# Substitutions in a minibinder against a DinB family protein

An arginine projects from a helix of the target, a DinB family protein from a Dehalococcoidia bacterium, into a site otherwise rich in glutamates and histidines. Facing it is a 65-residue binder of three helices.

Target sequence: MDIQKLAQELQTAQQEVVVSLAGASERELHTAPEPGEWTASEVAAHVIEMQAMWMEKIANAGQEPDLARSHSEIERRTESVDAHSGDNLDTITRRLAGSCGRTVEILQGMSSSDLDRPVTYGHTAASGTALEAARSLVISHLSEHAQQITETRRAAGGG

Starting binder: MPLTPEERRELEERLARLEEFIQLLIEAAARRGISPEDAMKRLQRIPEDRDALEEIQRIRTRLAR

Computed backbone of the complex, before any changes:
């Protein structure tokens, strides 16, 4: 697997998130589909925080192969969502573009041998390669959240 | 096959770390006024959190044998 092919997979998933937010009204962005569930803006804030964070950890696997969030990284996830829960579409779009670009930049700075490095996720004792982690923690994760945003907007009365 | 004492200890340690991870997420949500029930709904929608919850259940099943 070469880096350019994986970057294309990443950018395809990133585009799914971009499309899922396209044209969202303020009501669609800020209405939870059920009490206690994230709004579309909160899911977007999570995506913005997590994708670059996961890719940075994956790129650093040679020094720290355990990808699991530390206590402070758990807090940072929660704080990021809370701090940005009220963002409008223009703000979300700008921040998402920046996060997407940084995540691609990190991946493109890696070598093919970096993708073969062993990693673990200590919370579940899962193990695999950096390639598998990029696909599961970032790429598939982005696609799931793109679908979540679409569903959340639909529940808020469609869009 | 029954778990050896070492295998059981390793599973119990992993379970404790997973339960601590989930508890930290619940507490972070509570600081923002979100009930444990609602926090759990959010965890089910985040792939790595859902995976941790599923692993907890798998370990509990193994320890119960």
């Amino acid at each position: 697997m070469d880096i350019q092919k994986l970057a294309q997979e990443l950018q395809t998933a990133q585009q799914e998130v971009v499309v899922s937010l396209a044209g969202a009204s303020e009501r669609e962005l800020h209405t939870a589909p059920e009490p206690g569930e994230w709004t579309a803006s909160e899911v977007a804030a999570h995506v913005i925080e997590m994708q670059a964070m996961w890719m940075e950890k994956i790129a650093n696997a040679g020094q720290e192969p355990d990808l699991a969030r530390s206590h402070s990284e758990i807090e940072r996830r929660t704080e990021s969502v809370d701090a940005h829960s009220g963002d409008n579409l223009d703000t979300i779009t700008r921040r998402l573009a920046g996060s997407c670009g940084r995540t691609v930049e990190i991946l493109q700075g890696m070598s093919s041998s970096d993708l073969d490095r062993p990693v673990t996720y200590g919370h579940t004792a899962a193990s695999g390669t950096a390639l598998e982690a990029a696909r599961s923690l970032v790429i598939s994760h982005l696609s799931e959240h793109a679908q979540q945003i679409t569903e959340t907007r639909r529940a808020a009365g469609g869009g | 096959m029954p778990l050896t004492p070492e295998e059981r200890r390793e599973l119990e340690e992993r379970l404790a770390r997973l339960e601590e991870f989930i508890q930290l997420l619940i507490e972070a949500a509570a600081r923002r006024g979100i009930s444990p029930e609602d926090a759990m709904k959010r965890l089910q929608r985040i792939p790595e959190d859902r995976d941790a919850l599923e692993e907890i259940q798998r370990i509990r099943t193994r320890l119960a044998r």

That arginine, target Arg77, pairs with Glu48 and Asp49 at the start of the binder's third helix. Nothing here is measured in a laboratory: every structure and outcome is computed. Each mutant is made from, and compared with, the working design, the best binder so far.

## R45W

Binder Arg45, in the second helix, forms a salt bridge with target Glu37 and rests against Gln148. Tryptophan here is expected to lower affinity for the target. The ring still meets Gln148 but cannot form the bridge, and its bulk may suit this polar patch poorly.

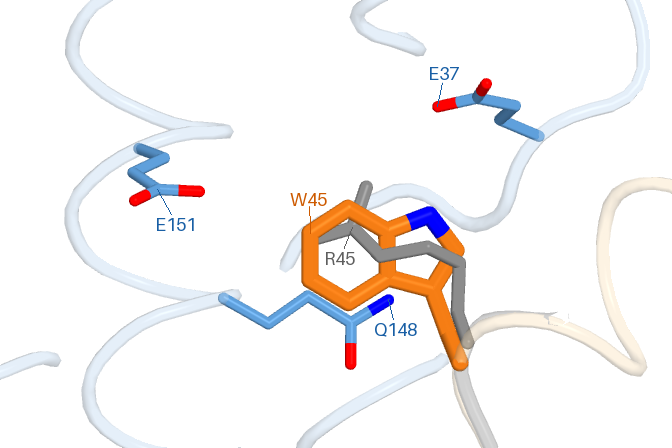
R45W, with the old side chain gray, the new one orange, and target Glu37, Gln148 and Glu151 blue. In every panel, a dashed line is a polar contact in that particular model; a bond that most other predictions lack is treated as absent in the text.

## D49L

Binder Asp49 pairs with target Arg77. Once it becomes leucine, the predicted interaction is severely undermined. No reliable complex emerges, plausibly because a hydrocarbon cannot balance the arginine's charge.

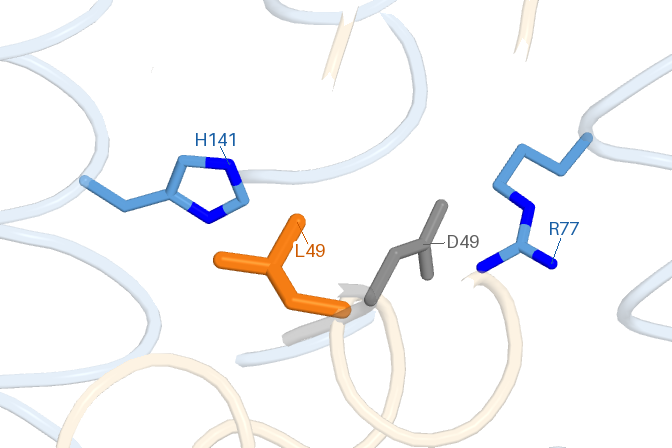
D49L beside target Arg77 and His141.

## R50K

Binder Arg50, in the third helix, bridges to target Glu144. In a word, the prediction for lysine is neutral. Lysine finds no lasting partner, suggesting that this bridge is dispensable. The working design keeps arginine.

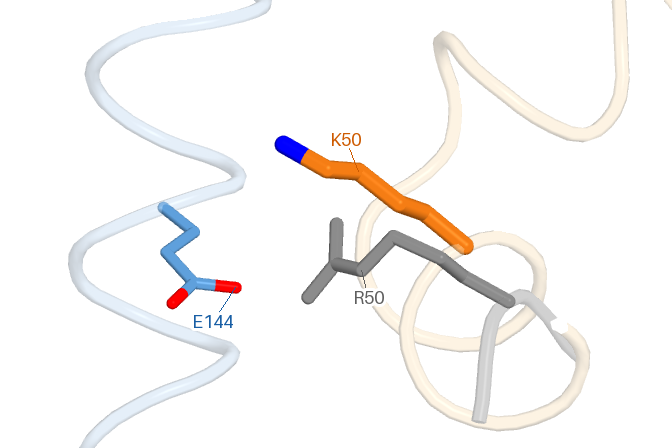
R50K beside target Glu144.

## L18V

Binder Leu18, in the first helix, lies against His123 in a target loop. Here is what valine does: it raises predicted affinity, and L18V joins the working design. Val18 only grazes target His123 and Thr124, so the gain may reflect less crowding.

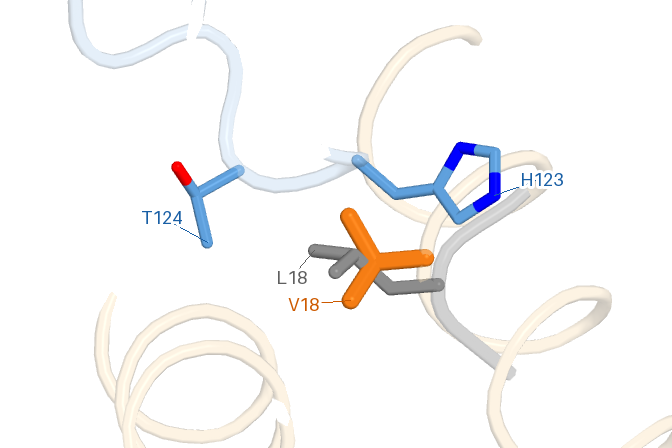
L18V beside target His123 and Thr124.

## L24I

Binder Leu24, in the first helix, nestles against target His71 and Ile74. Isoleucine is expected to lower affinity. Both contacts survive, but others shift, and binder Lys41 loses its hydrogen bond to the backbone of target Pro35. Branching nearer the main chain may alter how the binder sits.

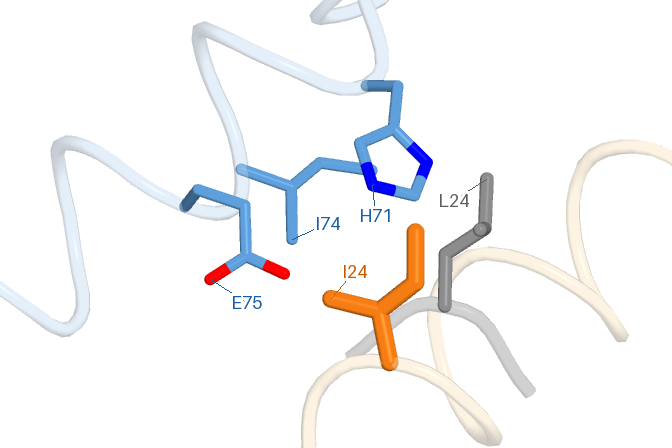
L24I beside target His71, Ile74 and Glu75.

## R45S

Binder Arg45 now bridges to target Glu37 and Glu151 while touching Gln148. Once it becomes serine, the predicted interaction is roughly preserved, and the working design stays unchanged. A backbone hydrogen bond links Ser45 to target Gln148. Since the bridges can go, tryptophan's penalty more likely comes from its bulk.

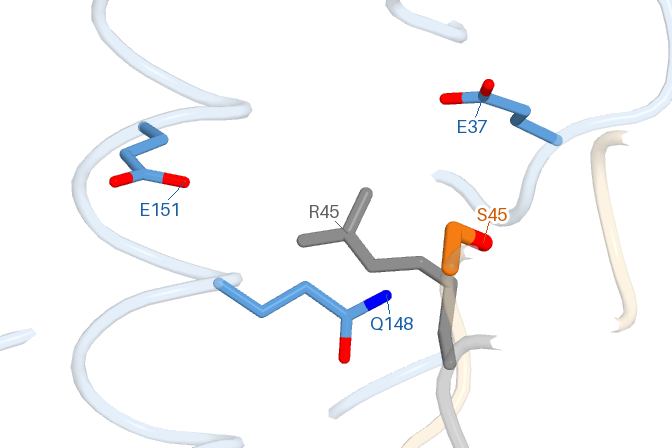
R45S beside target Glu37, Gln148 and Glu151.

## D38Q

Binder Asp38, in the second helix, sits against target Gly36. The computed verdict on glutamine, in a word, is worse. It merely brushes target Pro35 and Gly36, and binder Lys41 loses its hydrogen bond. The longer side chain may fit this loop less closely.

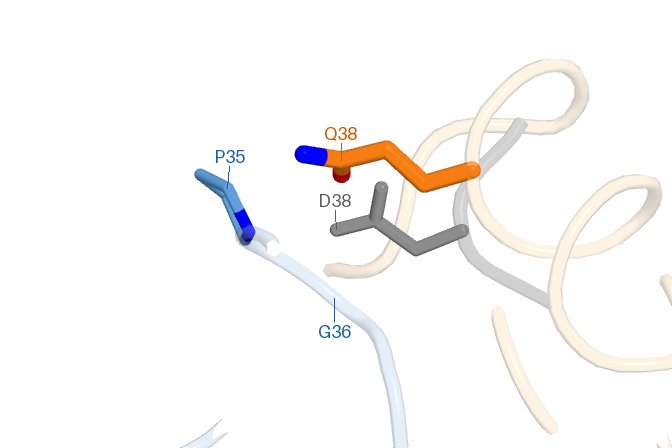
D38Q beside target Pro35 and Gly36.

## I46L

Binder Ile46, in the loop before the third helix, contacts target Trp38 and His46. Here is what leucine does: it sharply lowers predicted affinity. Both contacts remain, although binder Arg45 loses its bridge to target Glu151. These contacts do not explain so large a drop; exact shape may matter.

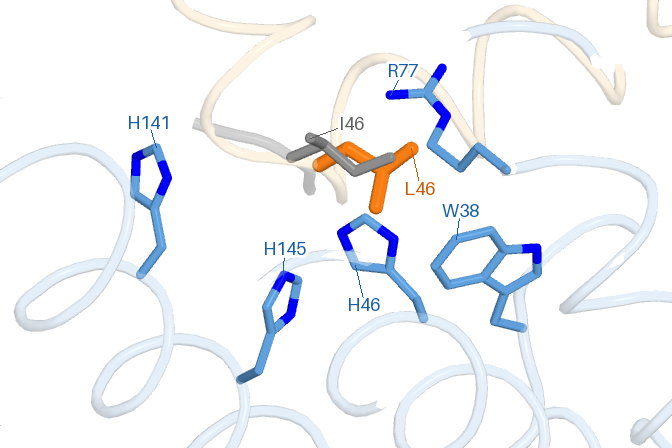
I46L among target Trp38, His46, Arg77, His141 and His145.

## E48R

Binder Glu48 leans on target Trp54 and pairs with Arg77. Arginine here is expected to lower affinity greatly. It gives up those partners for target Leu137, and binder Arg45 and Arg50 lose salt bridges. Repulsion from target Arg77 is a likely cause.

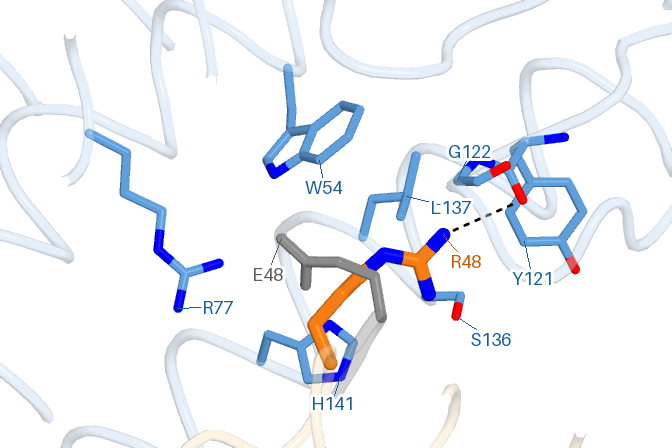
E48R near target Trp54, Arg77 and Leu137.

## D49G

Binder Asp49 offers its carboxylate to target Arg77. Once glycine replaces it, the modelled interaction is greatly weakened, and the binder cannot be placed reliably. Glycine may loosen the helix, but the similar result with leucine points to the missing carboxylate.

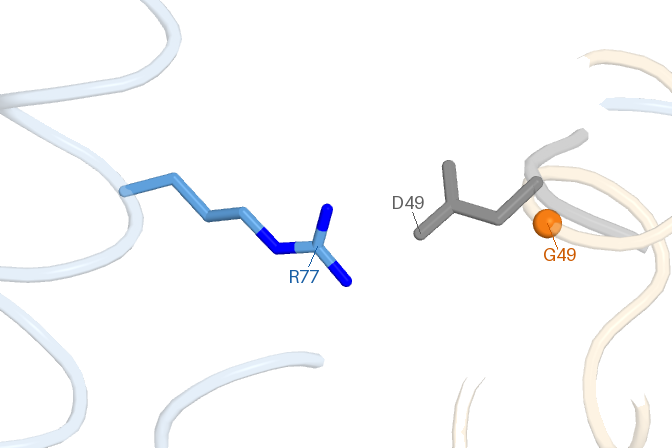
D49G beside target Arg77.

## D51R

Binder Asp51, in the third helix, scarcely reaches target Thr124. Summed up in a word, arginine is predicted to be worse. It only skims target Thr124 and Ser136, and such faint contacts leave the decline unexplained.

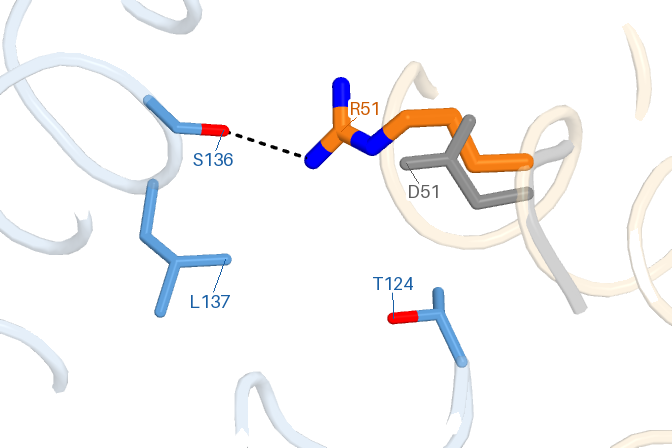
D51R beside target Thr124, Ser136 and Leu137.

## L24Y

Binder Leu24 meets target His71 and Ile74. As for what tyrosine does, it lowers predicted affinity. It retains those neighbours and adds a hydrogen bond to target Glu75, yet binder Arg32 parts from target Glu79 and binder Lys41 from target Pro35. Isoleucine brings the same losses, suggesting that leucine's shape seats the binder better.

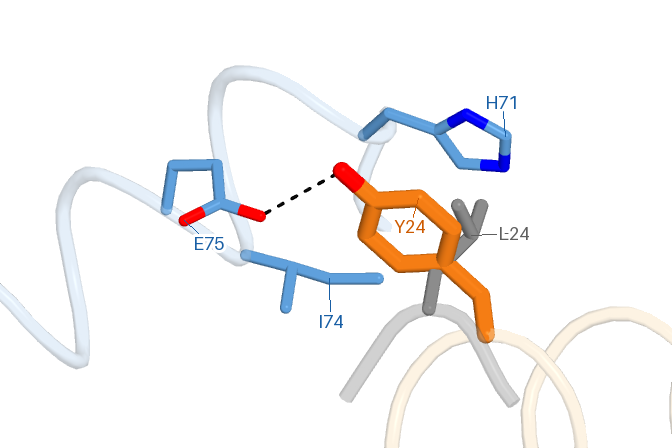
L24Y beside target His71, Ile74 and Glu75.

## R14L

Binder Arg14, in the first helix, touches target Ala125 without forming a salt bridge to the target. Leucine is expected to raise affinity, and R14L is carried forward. Leu14 covers target Thr124 and Ala125, while binder Glu55 gains a hydrogen bond to that alanine's backbone. A compact nonpolar group probably suits this uncharged stretch better.

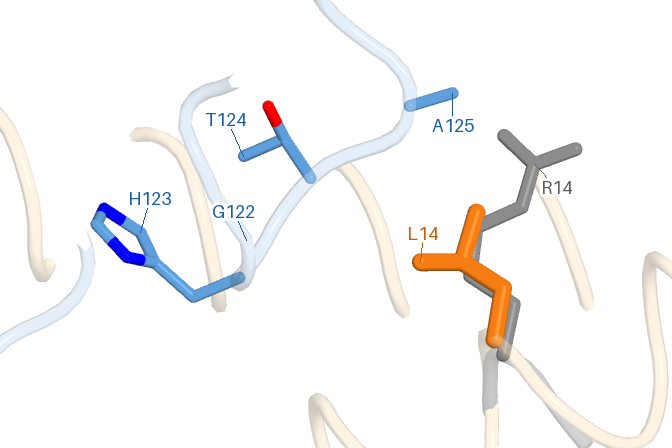
R14L beside the target loop from Gly122 to Ala125.

## L25A

Binder Leu25, in the first helix, presses against target Ile74. Once it is trimmed to alanine, the predicted interaction is strengthened, and L25A enters the working design. Ala25 hardly meets target Ile74 and Arg77. Binder Leu14 leaves target Thr124, but binder Ala28 now reaches target Glu75, and binder Glu48 bridges to target Arg69. Removing bulk may let the surfaces settle closer.

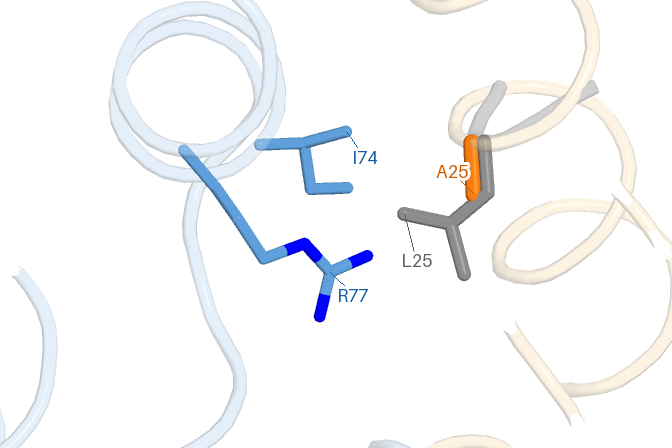
L25A beside target Ile74 and Arg77.

## R32E

Binder Arg32, late in the first helix, lies along target Thr78, Glu79 and Asp82, pairing with Glu79. In brief, the prediction for glutamate is much worse. Those contacts vanish, and the new carboxylate sits near target Asp82, where like charges presumably repel.

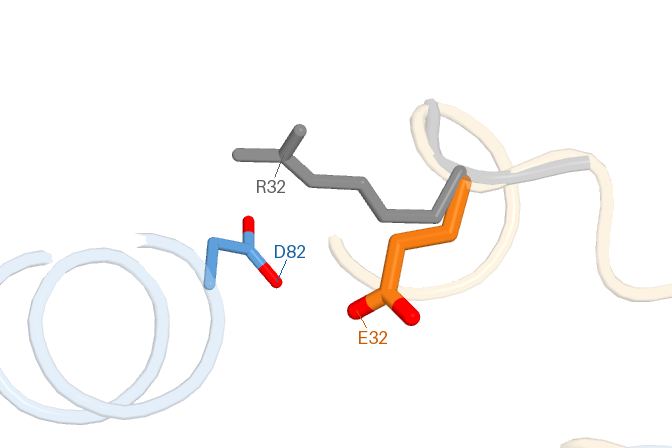
R32E near target Asp82, with the old binder laid onto the new pose.

## E48Y

Binder Glu48 now touches target Trp54 and His123 and bridges to Arg69 and Arg77. Here is what tyrosine does: it leaves predicted affinity about unchanged. The ring lies against target Trp54, Tyr121 and His123, with a hydrogen bond to the Tyr121 backbone, which may repay the lost bridges. The working design keeps glutamate.

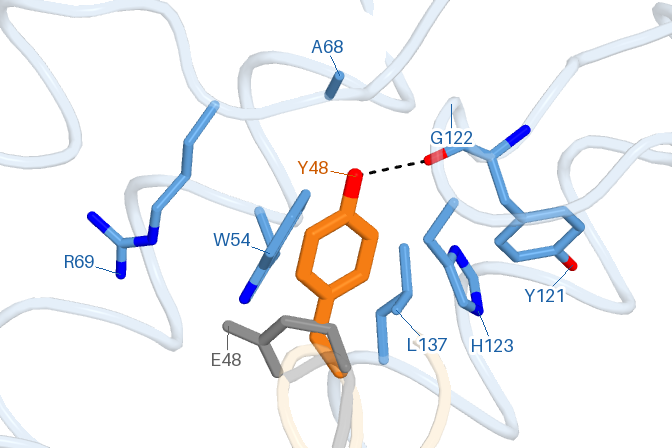
E48Y among target Trp54, Arg69, Tyr121 and His123.

## P47Y

Binder Pro47 begins the third helix against target His141. Tyrosine is expected to lower affinity drastically. No dependable arrangement is found; the large ring may not fit, and proline may be needed to shape the turn.

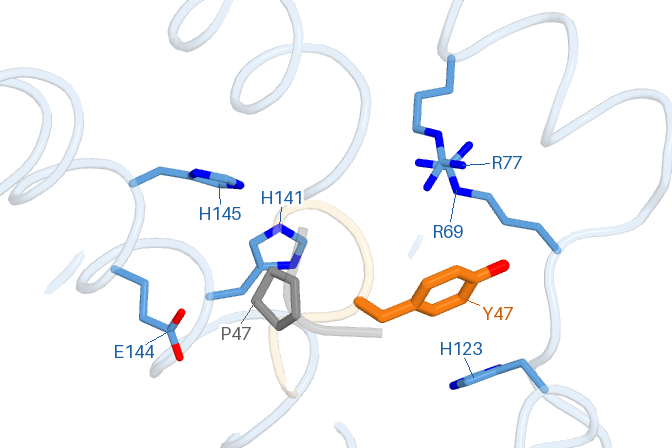
P47Y laid onto the working design's pose, near target His141, Glu144 and His145.

## E48R on R14L+L18V+L25A

Binder Glu48 pairs with target Arg69 as well as Arg77 in this background. Once arginine replaces it, the predicted interaction is severely undermined, with no trustworthy placement of the binder. Since uncharged tyrosine is tolerated, the likely problem is the added positive charge.

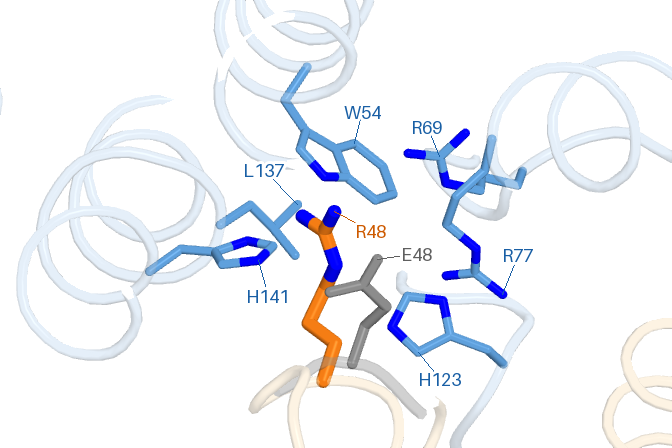
E48R laid onto the working design's pose, near target Trp54, Arg69 and Arg77.

## R14L+L18V+L25A and what the target favors

The best design carries R14L+L18V+L25A. It is predicted to bind far better than the starting binder, and its interface is modelled with confidence.

Final binder: MPLTPEERRELEELLARVEEFIQLAIEAAARRGISPEDAMKRLQRIPEDRDALEEIQRIRTRLAR

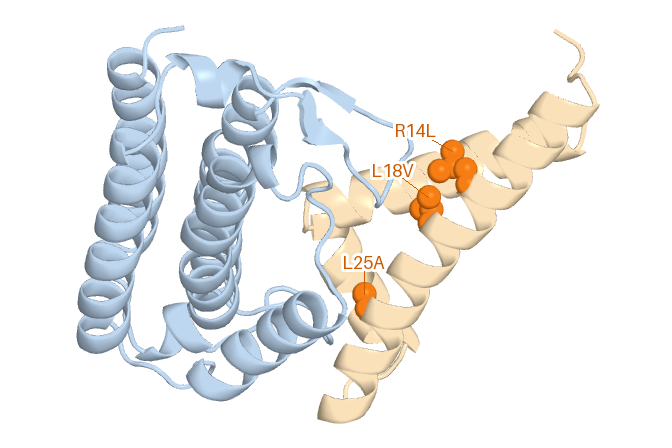
The final complex, with the target pale blue, the binder pale orange and the substituted side chains as orange spheres.

The predictions favor an interface centred on the entrance to the binder's third helix: isoleucine at 46 against target Trp38, proline at 47 against target His141, and aspartate at 49 paired with target Arg77. Binder position 48 accepts glutamate for salt bridges or tyrosine for aromatic packing.

Along the binder's first helix, they favor modest nonpolar side chains: leucine at 14 and 24, valine at 18 and alanine at 25. Further along the binder, arginine at 32 suits the target's acidic patch, and aspartate is preferred to glutamine at 38, while 45 tolerates serine and 50 lysine.

They disfavor charge reversal at binder positions 32, 48 and 51, loss of the carboxylate at 49, and large rings at 24, 45 and 47. At 24 and 46, even an exchange between leucine and isoleucine is predicted to cost affinity.